Sequence changes in a minibinder against a bacterial peptidase C39 domain-containing protein

The target is a bacterial peptidase C39 domain-containing protein: MEVVIQEEPTGCGFANVAMLAKRRYAEVKALANSIGIFAADPRLYSDTTYVRRLLAEYGIRVSEQETPFTSWESLPERALLSIKYPVEDGQPFWHWVVFVRESGTPVVLDPAKYLSNNRRTDYKKMQPRWFIEVFGLPSKAGTERKKRPPVL

The starting binder has 79 residues: LSPLYQAQVQKILELFEALMGAVQKEAIENGHEALAAYFDELEDLYFETMRDLMRGGDLDAAVAFIREKEARFEEIRNQ

This is the structural model for those sequences.
């Protein structure tokens, strides 16, 4: 999966969508802005709904709820992760990253602009709180497998 | 927050990002363990600074904080 670098300080969510959709950051930003979603909006800093909405615009299916993180070994093939929670107790203001297994090898795609390598293998030091499973991208137009409801 | 304030926050965060990039690059190029540890510290401080500024925090205090972290980079790299 190709890394997309965020172009705004609070744009990590748009970059994650761009990576999964195989689109440029600017394209995802333009789509988001056209439906009233802006990276600088403080209401998004603790909200998963806008990322789910953007993924739906690209036909990308995800789990209906966030799943508590337990271990790196138990993660699905593709997931959205939340990291960098505030040290002090307060409103969540997390950083979005993509987890993928490439030929069985785990890697974290981190869109942060300051990184020299955005394909992170040092991910075990990260402390995600939850993940959102990303189901397989549509491989062919008009062919999708019906999803079974999850048991929670 | 106003567009002017957001533009100032963007510039301040870019200053911090430039420091972090320089620290990590030198840590990697020279195998410098103390700089590698410093980068990890700066990453956490960056997100704390971003959260504070996005809530209308003190811009001058944030610039002074970053300048202090630049001075510490010079201290560590000369060890």
């Amino acid at each position: 999966m190709e890394v997309v670098i965020q172009e705004e300080p609070t744009g990590c969510g748009f970059a994650n969508v761009a990576m999964l959709a195989k689109r440029r950051y600017a394209e995802v930003k333009a789509l988001a802005n056209s439906i009233g979603i802006f990276a600088a909006d403080p209401r998004l800093y603790s909200d998963t709904t806008y990322v789910r909405r953007l993924l739906a615009e690209y036909g990308i299916r995800v789990s209906e709820q966030e799943t508590p993180f337990t271990s790196w070994e138990s993660l699905p093939e593709r997931a959205l992760l939340s990291i960098k929670y505030p040290v002090e107790d307060g409103q969540p203001f997390w950083h979005w990253v993509v987890f993928v297994r490439e030929s069985g090898t785990p890697v974290v795609l981190d869109p942060a602009k300051y990184l020299s390598n955005n394909r992170r293998t040092d991910y075990k030091k990260m402390q995600p709180r939850w993940f959102i499973e990303v189901f397989g991208l549509p491989s062919k137009a008009g062919t999708e497998r019906k999803k079974r409801p999850p048991v929670l | 927050l106003s567009p002017l304030y957001q533009a100032q926050v963007q510039k301040i965060l870019e200053l911090f990002e430039a420091l972090m990039g320089a620290v990590q690059k030198e840590a990697i190029e020279n195998g410098h363990e103390a700089l590698a540890a410093y980068f990890d510290e700066l990453e956490d401080l960056y997100f704390e600074t971003m959260r504070d500024l996005m809530r209308g925090g003190d811009l001058d205090a944030a610039v002074a904080f970053i300048r202090e972290k630049e001075a510490r980079f010079e201290e560590i790299r000369n060890q």

All structures and binding changes described here come from computation, and none has been measured.

The first variant, p.Met20Asp, replaces a methionine in binder helix 1 that rests against target Tyr114. Were the binder to take on this change, the predicted result would be a large loss of binding. The variant cannot be placed reliably on the target, possibly because a short, charged side chain is a poor partner for an aromatic ring. The starting design remains the parent, the best design so far.

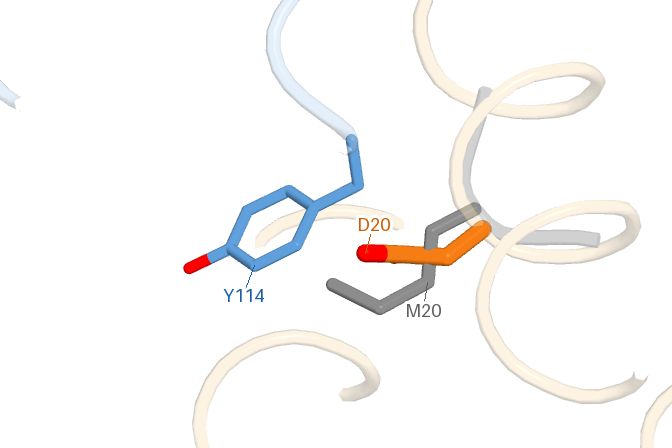
The p.Met20Asp variant overlaid on the parent's pose near target Tyr114, with the old side chain gray, the new one orange and target residues blue. Here and below, any dashes link polar atoms that lie close in one sampled model; the text goes by what most predictions agree on, which may be fewer bonds.

The change p.Gln6Ile alters a helix 1 glutamine that only grazes target Ala40. From what the model says, it likely enhances binding. Ile6 settles against Ala40, whose methyl group probably suits a nonpolar neighbor. This variant becomes the parent.

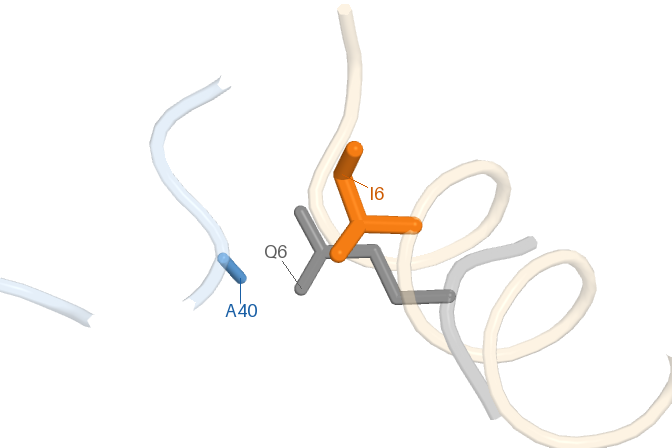
The change p.Gln6Ile beside target Ala40.

Next, p.Met20Leu is paired with p.Phe47Trp. Met20 touches target Tyr114, while Phe47, in helix 2, touches target Lys84, His95 and Tyr114. The pair leaves predicted binding about the same and is not kept. Leu20 still meets Tyr114, and Trp47 contacts target Lys84, Phe93 and His95 and hydrogen-bonds to Tyr114, suggesting that both sites tolerate similar chemistry.

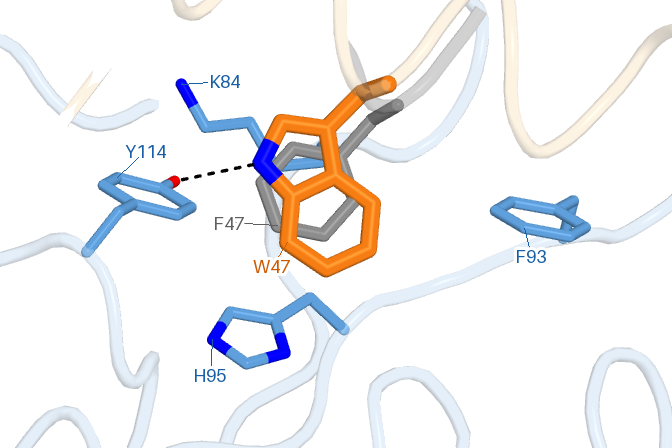
The change p.Phe47Trp among target Lys84, Phe93, His95 and Tyr114.

In helix 2, p.Asp44Ser and p.Arg55Val replace residues that form salt bridges with target Lys84 and Asp89, respectively. Should both be made, recognition of the target is expected to deteriorate sharply, so the parent stands. Neither new residue holds a stable contact. The missing charge pairs are the likely cause, though their shares cannot be separated.

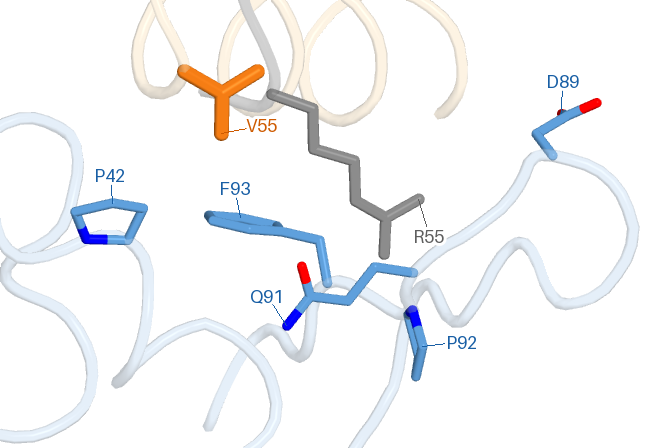
The change p.Arg55Val with target Asp89, Gln91 and Phe93.

On its own, p.Arg55Gln replaces the same arginine that pairs with target Asp89. Computed affinity turns out lower, and the change is dropped. Gln55 finds no lasting partner, and binder Glu17 loses contact with target Pro9. Glutamine is polar but appears to lack the charge and reach this site favors.

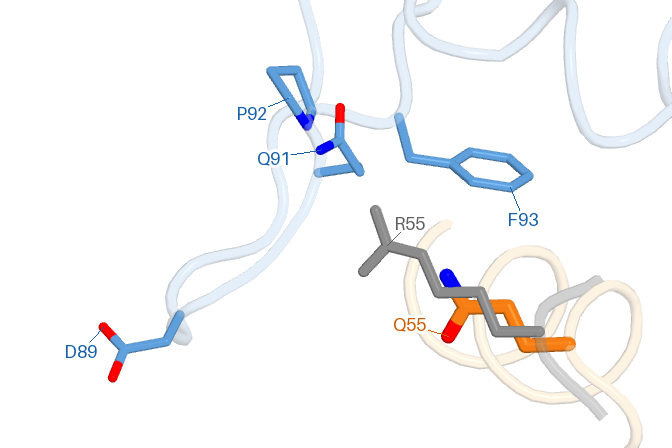
The change p.Arg55Gln with target Asp89, Gln91, Pro92 and Phe93.

Another variant combines p.Arg55Gln, opposite target Asp89, with p.Ala22Asp, at a helix 1 position without stable target contacts. Were the binder to adopt both, the modelled result would be a loss of binding, and neither is retained. Asp22 stays out of contact, Gln55 merely brushes target Gln91, and binder Glu17 again leaves target Pro9. The broken salt bridge is once more the simplest explanation.

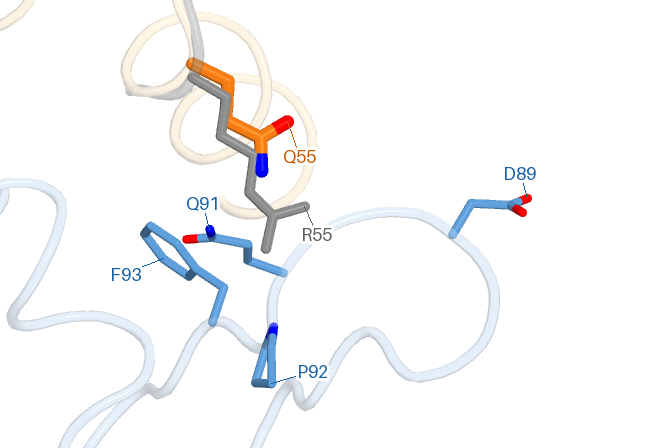
The change p.Arg55Gln in the double variant, near target Asp89 and Gln91.

The change p.Arg51Gln affects a helix 2 arginine that lies against target Pro86 and Phe93 and pairs with Asp89. According to the model, it likely diminishes binding greatly, and it is discarded. Gln51 keeps Phe93 and hydrogen-bonds to the backbone of target Gln91, which apparently does not make up for losing Pro86 and Asp89. Binder Glu17 also parts from target Pro9.

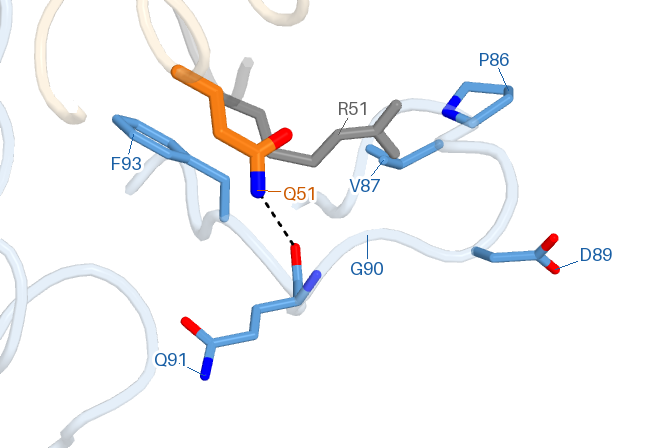
The change p.Arg51Gln with target Pro86, Asp89, Gln91 and Phe93.

With p.Met20Glu, the methionine against target Tyr114 becomes an acid of similar length. This renders the binder far less potent in the prediction, so the parent is unchanged. Glu20 still reaches Tyr114, while binder Glu17 shifts from target Pro9 to Lys113. Since aspartate also fares badly and leucine is tolerated within a pair, charge seems more to blame than length.

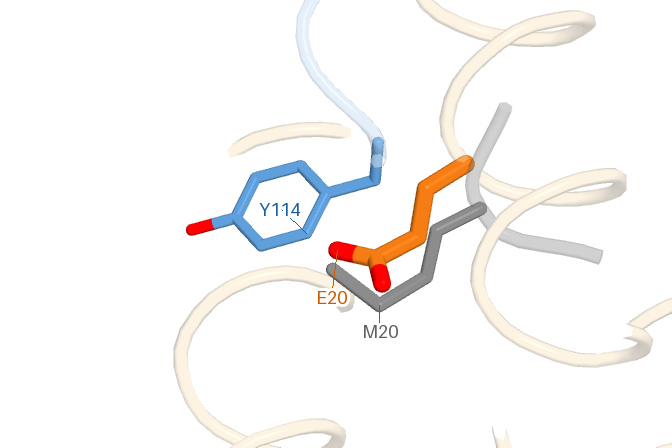
The change p.Met20Glu beside target Tyr114.

The adjacent helix 2 changes p.Tyr46Phe and p.Phe47Lys replace two rings that touch target Tyr114, the second also touching Lys84 and His95. Should they be made, predicted recognition deteriorates markedly, and both are set aside. Phe46 keeps its contact, but Lys47 trades its partners for target Tyr85 and Pro86, and binder Glu17 moves from target Pro9 to Lys113. Losing a ring and adding positive charge near Lys84 is a plausible cause, although neither change is tested alone.

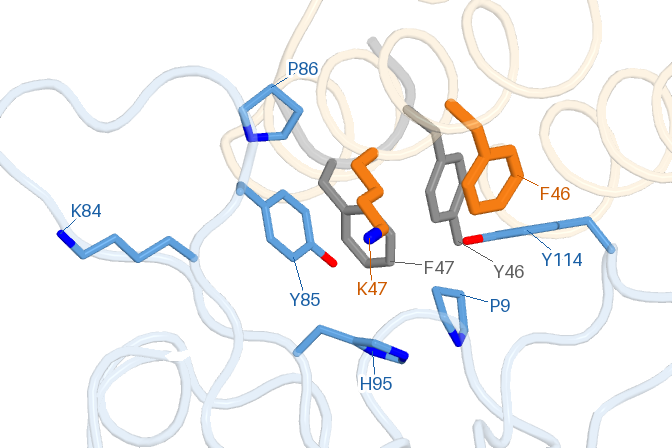
The changes p.Tyr46Phe and p.Phe47Lys with target Lys84, Tyr85, Pro86, His95 and Tyr114.

The changes p.Gln24Asp and p.Met50Lys fall in helices 1 and 2, respectively. Gln24 hydrogen-bonds to target Ser116, and Met50 lies against target Pro9 and Phe93. Predicted affinity turns out higher, making this variant the parent. Asp24 preserves the bonds to the side chain and backbone of Ser116. Lys50 keeps Phe93 and hydrogen-bonds to the Pro9 backbone, while binder Phe47 loses target Tyr114. The gain could reflect the new bond, a charged acceptor for Ser116, or both.

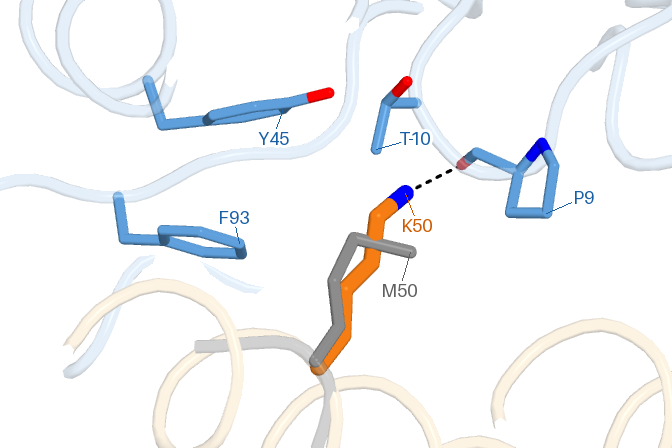
The change p.Met50Lys with target Pro9, Thr10, Tyr45 and Phe93.

In this parent, p.Arg51Leu replaces the arginine contacting target Pro86, Asp89 and Phe93. Were the binder to carry it, the expected result would be weaker binding, so Arg51 stays. Leu51 retains only Phe93, and binder Glu14, Met54 and Arg55 no longer rest against target Pro9, Phe93 and Gln91, respectively. Nonpolar contact alone seems an incomplete substitute for arginine.

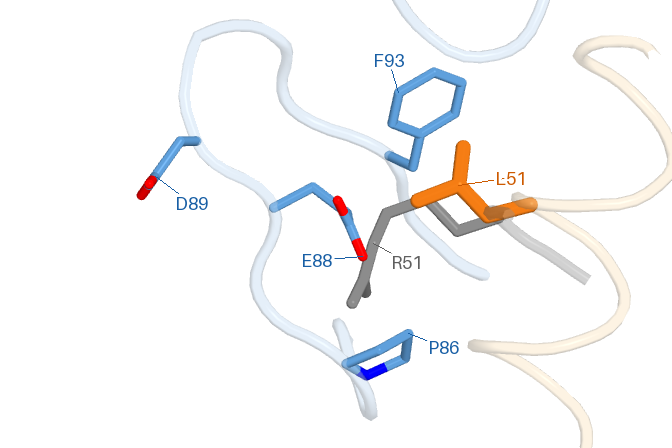
The change p.Arg51Leu with target Pro86, Glu88, Asp89 and Phe93.

The pair p.Glu17Leu and p.Asp44Pro replaces a helix 1 glutamate touching target Pro9 and Tyr114 and the aspartate bridged to target Lys84. The model indicates that it likely diminishes binding severely, and it is rejected. Leu17 keeps only Tyr114, and Pro44 meets target Pro86. Nearby contacts rearrange, including a new salt bridge from binder Glu14 to target Lys113. Proline forfeits the Lys84 charge pair and may distort helix 2, though Leu17 could also contribute.

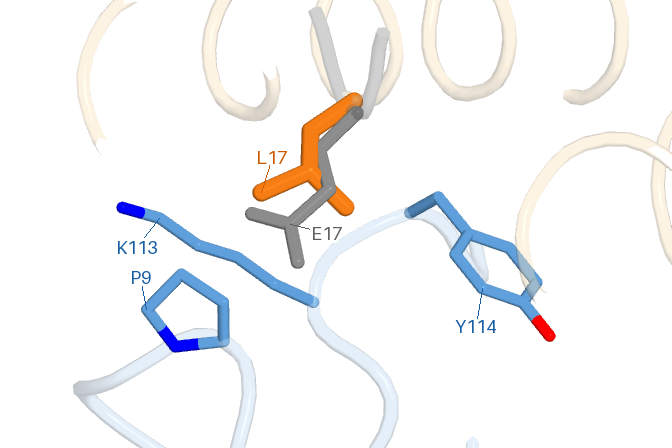
The change p.Glu17Leu with target Pro9, Lys113 and Tyr114.

At the binder's amino terminus, p.Leu1Ala shortens a loop residue that just skims target Pro42. It renders the binder neither clearly more nor less potent in the model and is not carried forward. Ala1 has no persistent contact, and binder Gln10 gains one with target Pro9. The leucine probably contributes little.

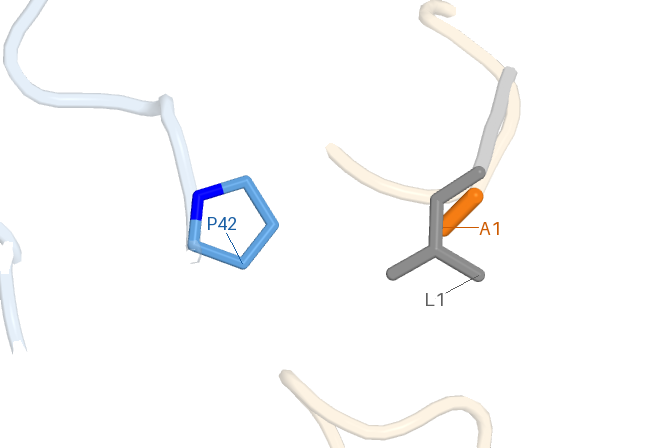
The change p.Leu1Ala near target Pro42.

The changes p.Met20Phe and p.Arg51Ile replace the methionine on target Tyr114 and the arginine on target Pro86, Asp89 and Phe93. Should both be introduced, modelled recognition deteriorates greatly, and the parent is kept. Phe20 maintains the Tyr114 contact, but Ile51 holds only Phe93. Binder Gln10 and Lys50 replace Glu14 and Glu17 against target Pro9, and Gln10 loses its hydrogen bond to target Thr10. Removing Arg51 probably contributes, while the effect of Phe20 is unresolved.

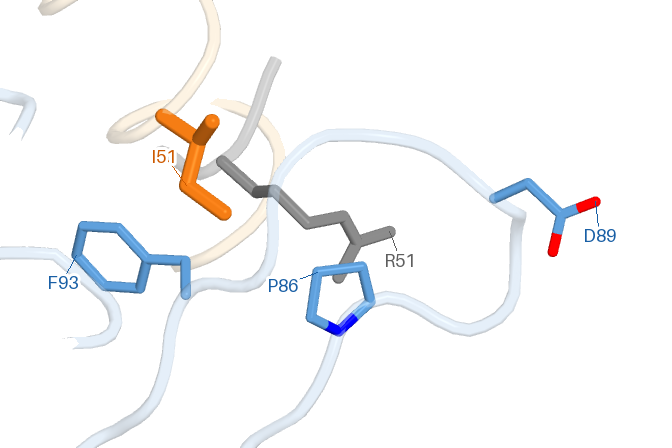
The change p.Arg51Ile with target Pro86, Asp89 and Phe93.

The pair p.Phe47Gln and p.Arg55Tyr alters the ring against target Lys84 and His95 and the arginine engaging target Asp89 and Gln91. Computed affinity turns out far lower, and neither change is adopted. No dependable bound arrangement emerges, so new contacts cannot explain the result. Giving up both the ring contacts and a salt bridge may be responsible.

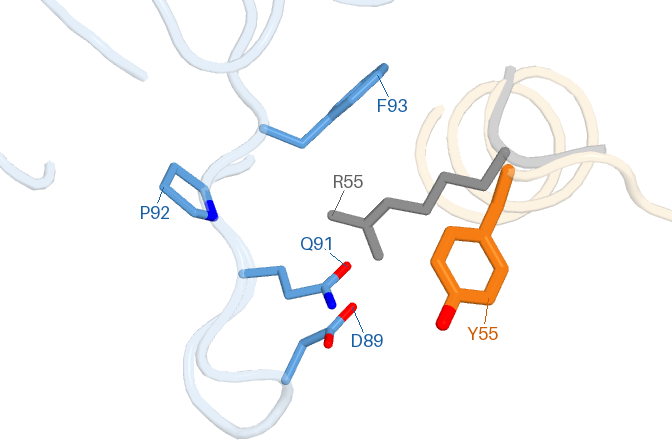
The change p.Arg55Tyr, overlaid on the parent's pose, with target Asp89, Gln91, Pro92 and Phe93.

In helix 2, p.Phe39Ile and p.Phe47Leu exchange rings for aliphatic side chains. Phe39 touches target Tyr114 and Leu115, and Phe47 touches target Lys84 and His95. Were the binder to take on both, the predicted result would be a large loss of binding, so the parent stands. Ile39 loses Leu115, and Leu47 exchanges His95 for target Pro86 and Phe93. Helix 1 also loses contacts with target Pro9 and a hydrogen bond to Thr10. Aromatic size or shape appears to matter at one or both positions.

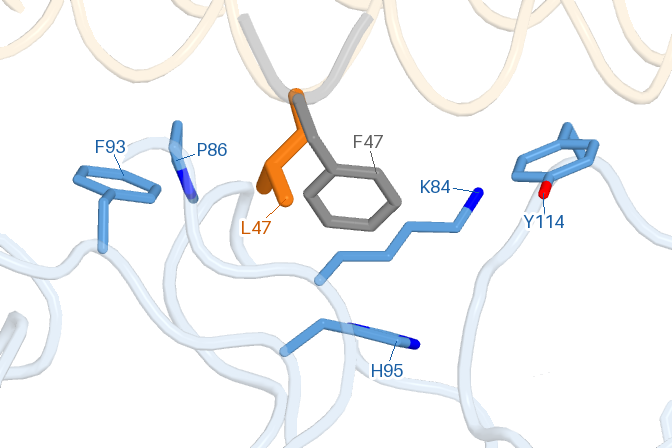
The change p.Phe47Leu with target Lys84, Pro86, Phe93, His95 and Tyr114.

The best design carries p.Gln6Ile, p.Gln24Asp and p.Met50Lys. It has a confidently modelled interface and is predicted to bind far better than the starting binder.

Its sequence is: LSPLYIAQVQKILELFEALMGAVDKEAIENGHEALAAYFDELEDLYFETKRDLMRGGDLDAAVAFIREKEARFEEIRNQ

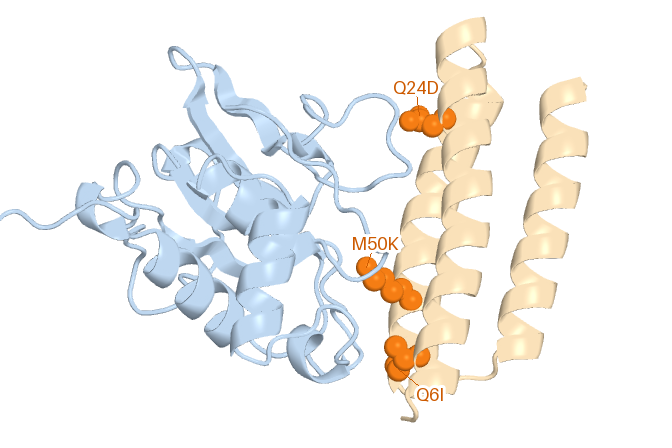
The whole final complex, with the target pale blue, the binder pale orange and the side chains that differ from the start as orange spheres.

Against this target, the predictions favor nonpolar contacts flanked by complementary charges. Target Tyr114 is surrounded by binder Met20, Phe39 and Tyr46, while an aromatic ring at binder position 47 suits target Lys84 and His95. Isoleucine at position 6, against target Ala40, is the only gain traced to a single change. Binder Asp24 and Lys50 are favored as a pair, offering hydrogen bonds to target Ser116 and the Pro9 backbone.

Arginine is preferred at binder positions 51 and 55, both facing target Asp89. Binder Asp40, Glu43 and Asp44 meet the target's basic Lys125, Arg120 and Lys84, although none of these acids is tested alone. The predictions disfavor acids at position 20 and replacement of either arginine. With less certainty, because the changes come in pairs, they also disfavor a nonaromatic residue at position 47 and the loss of Asp44.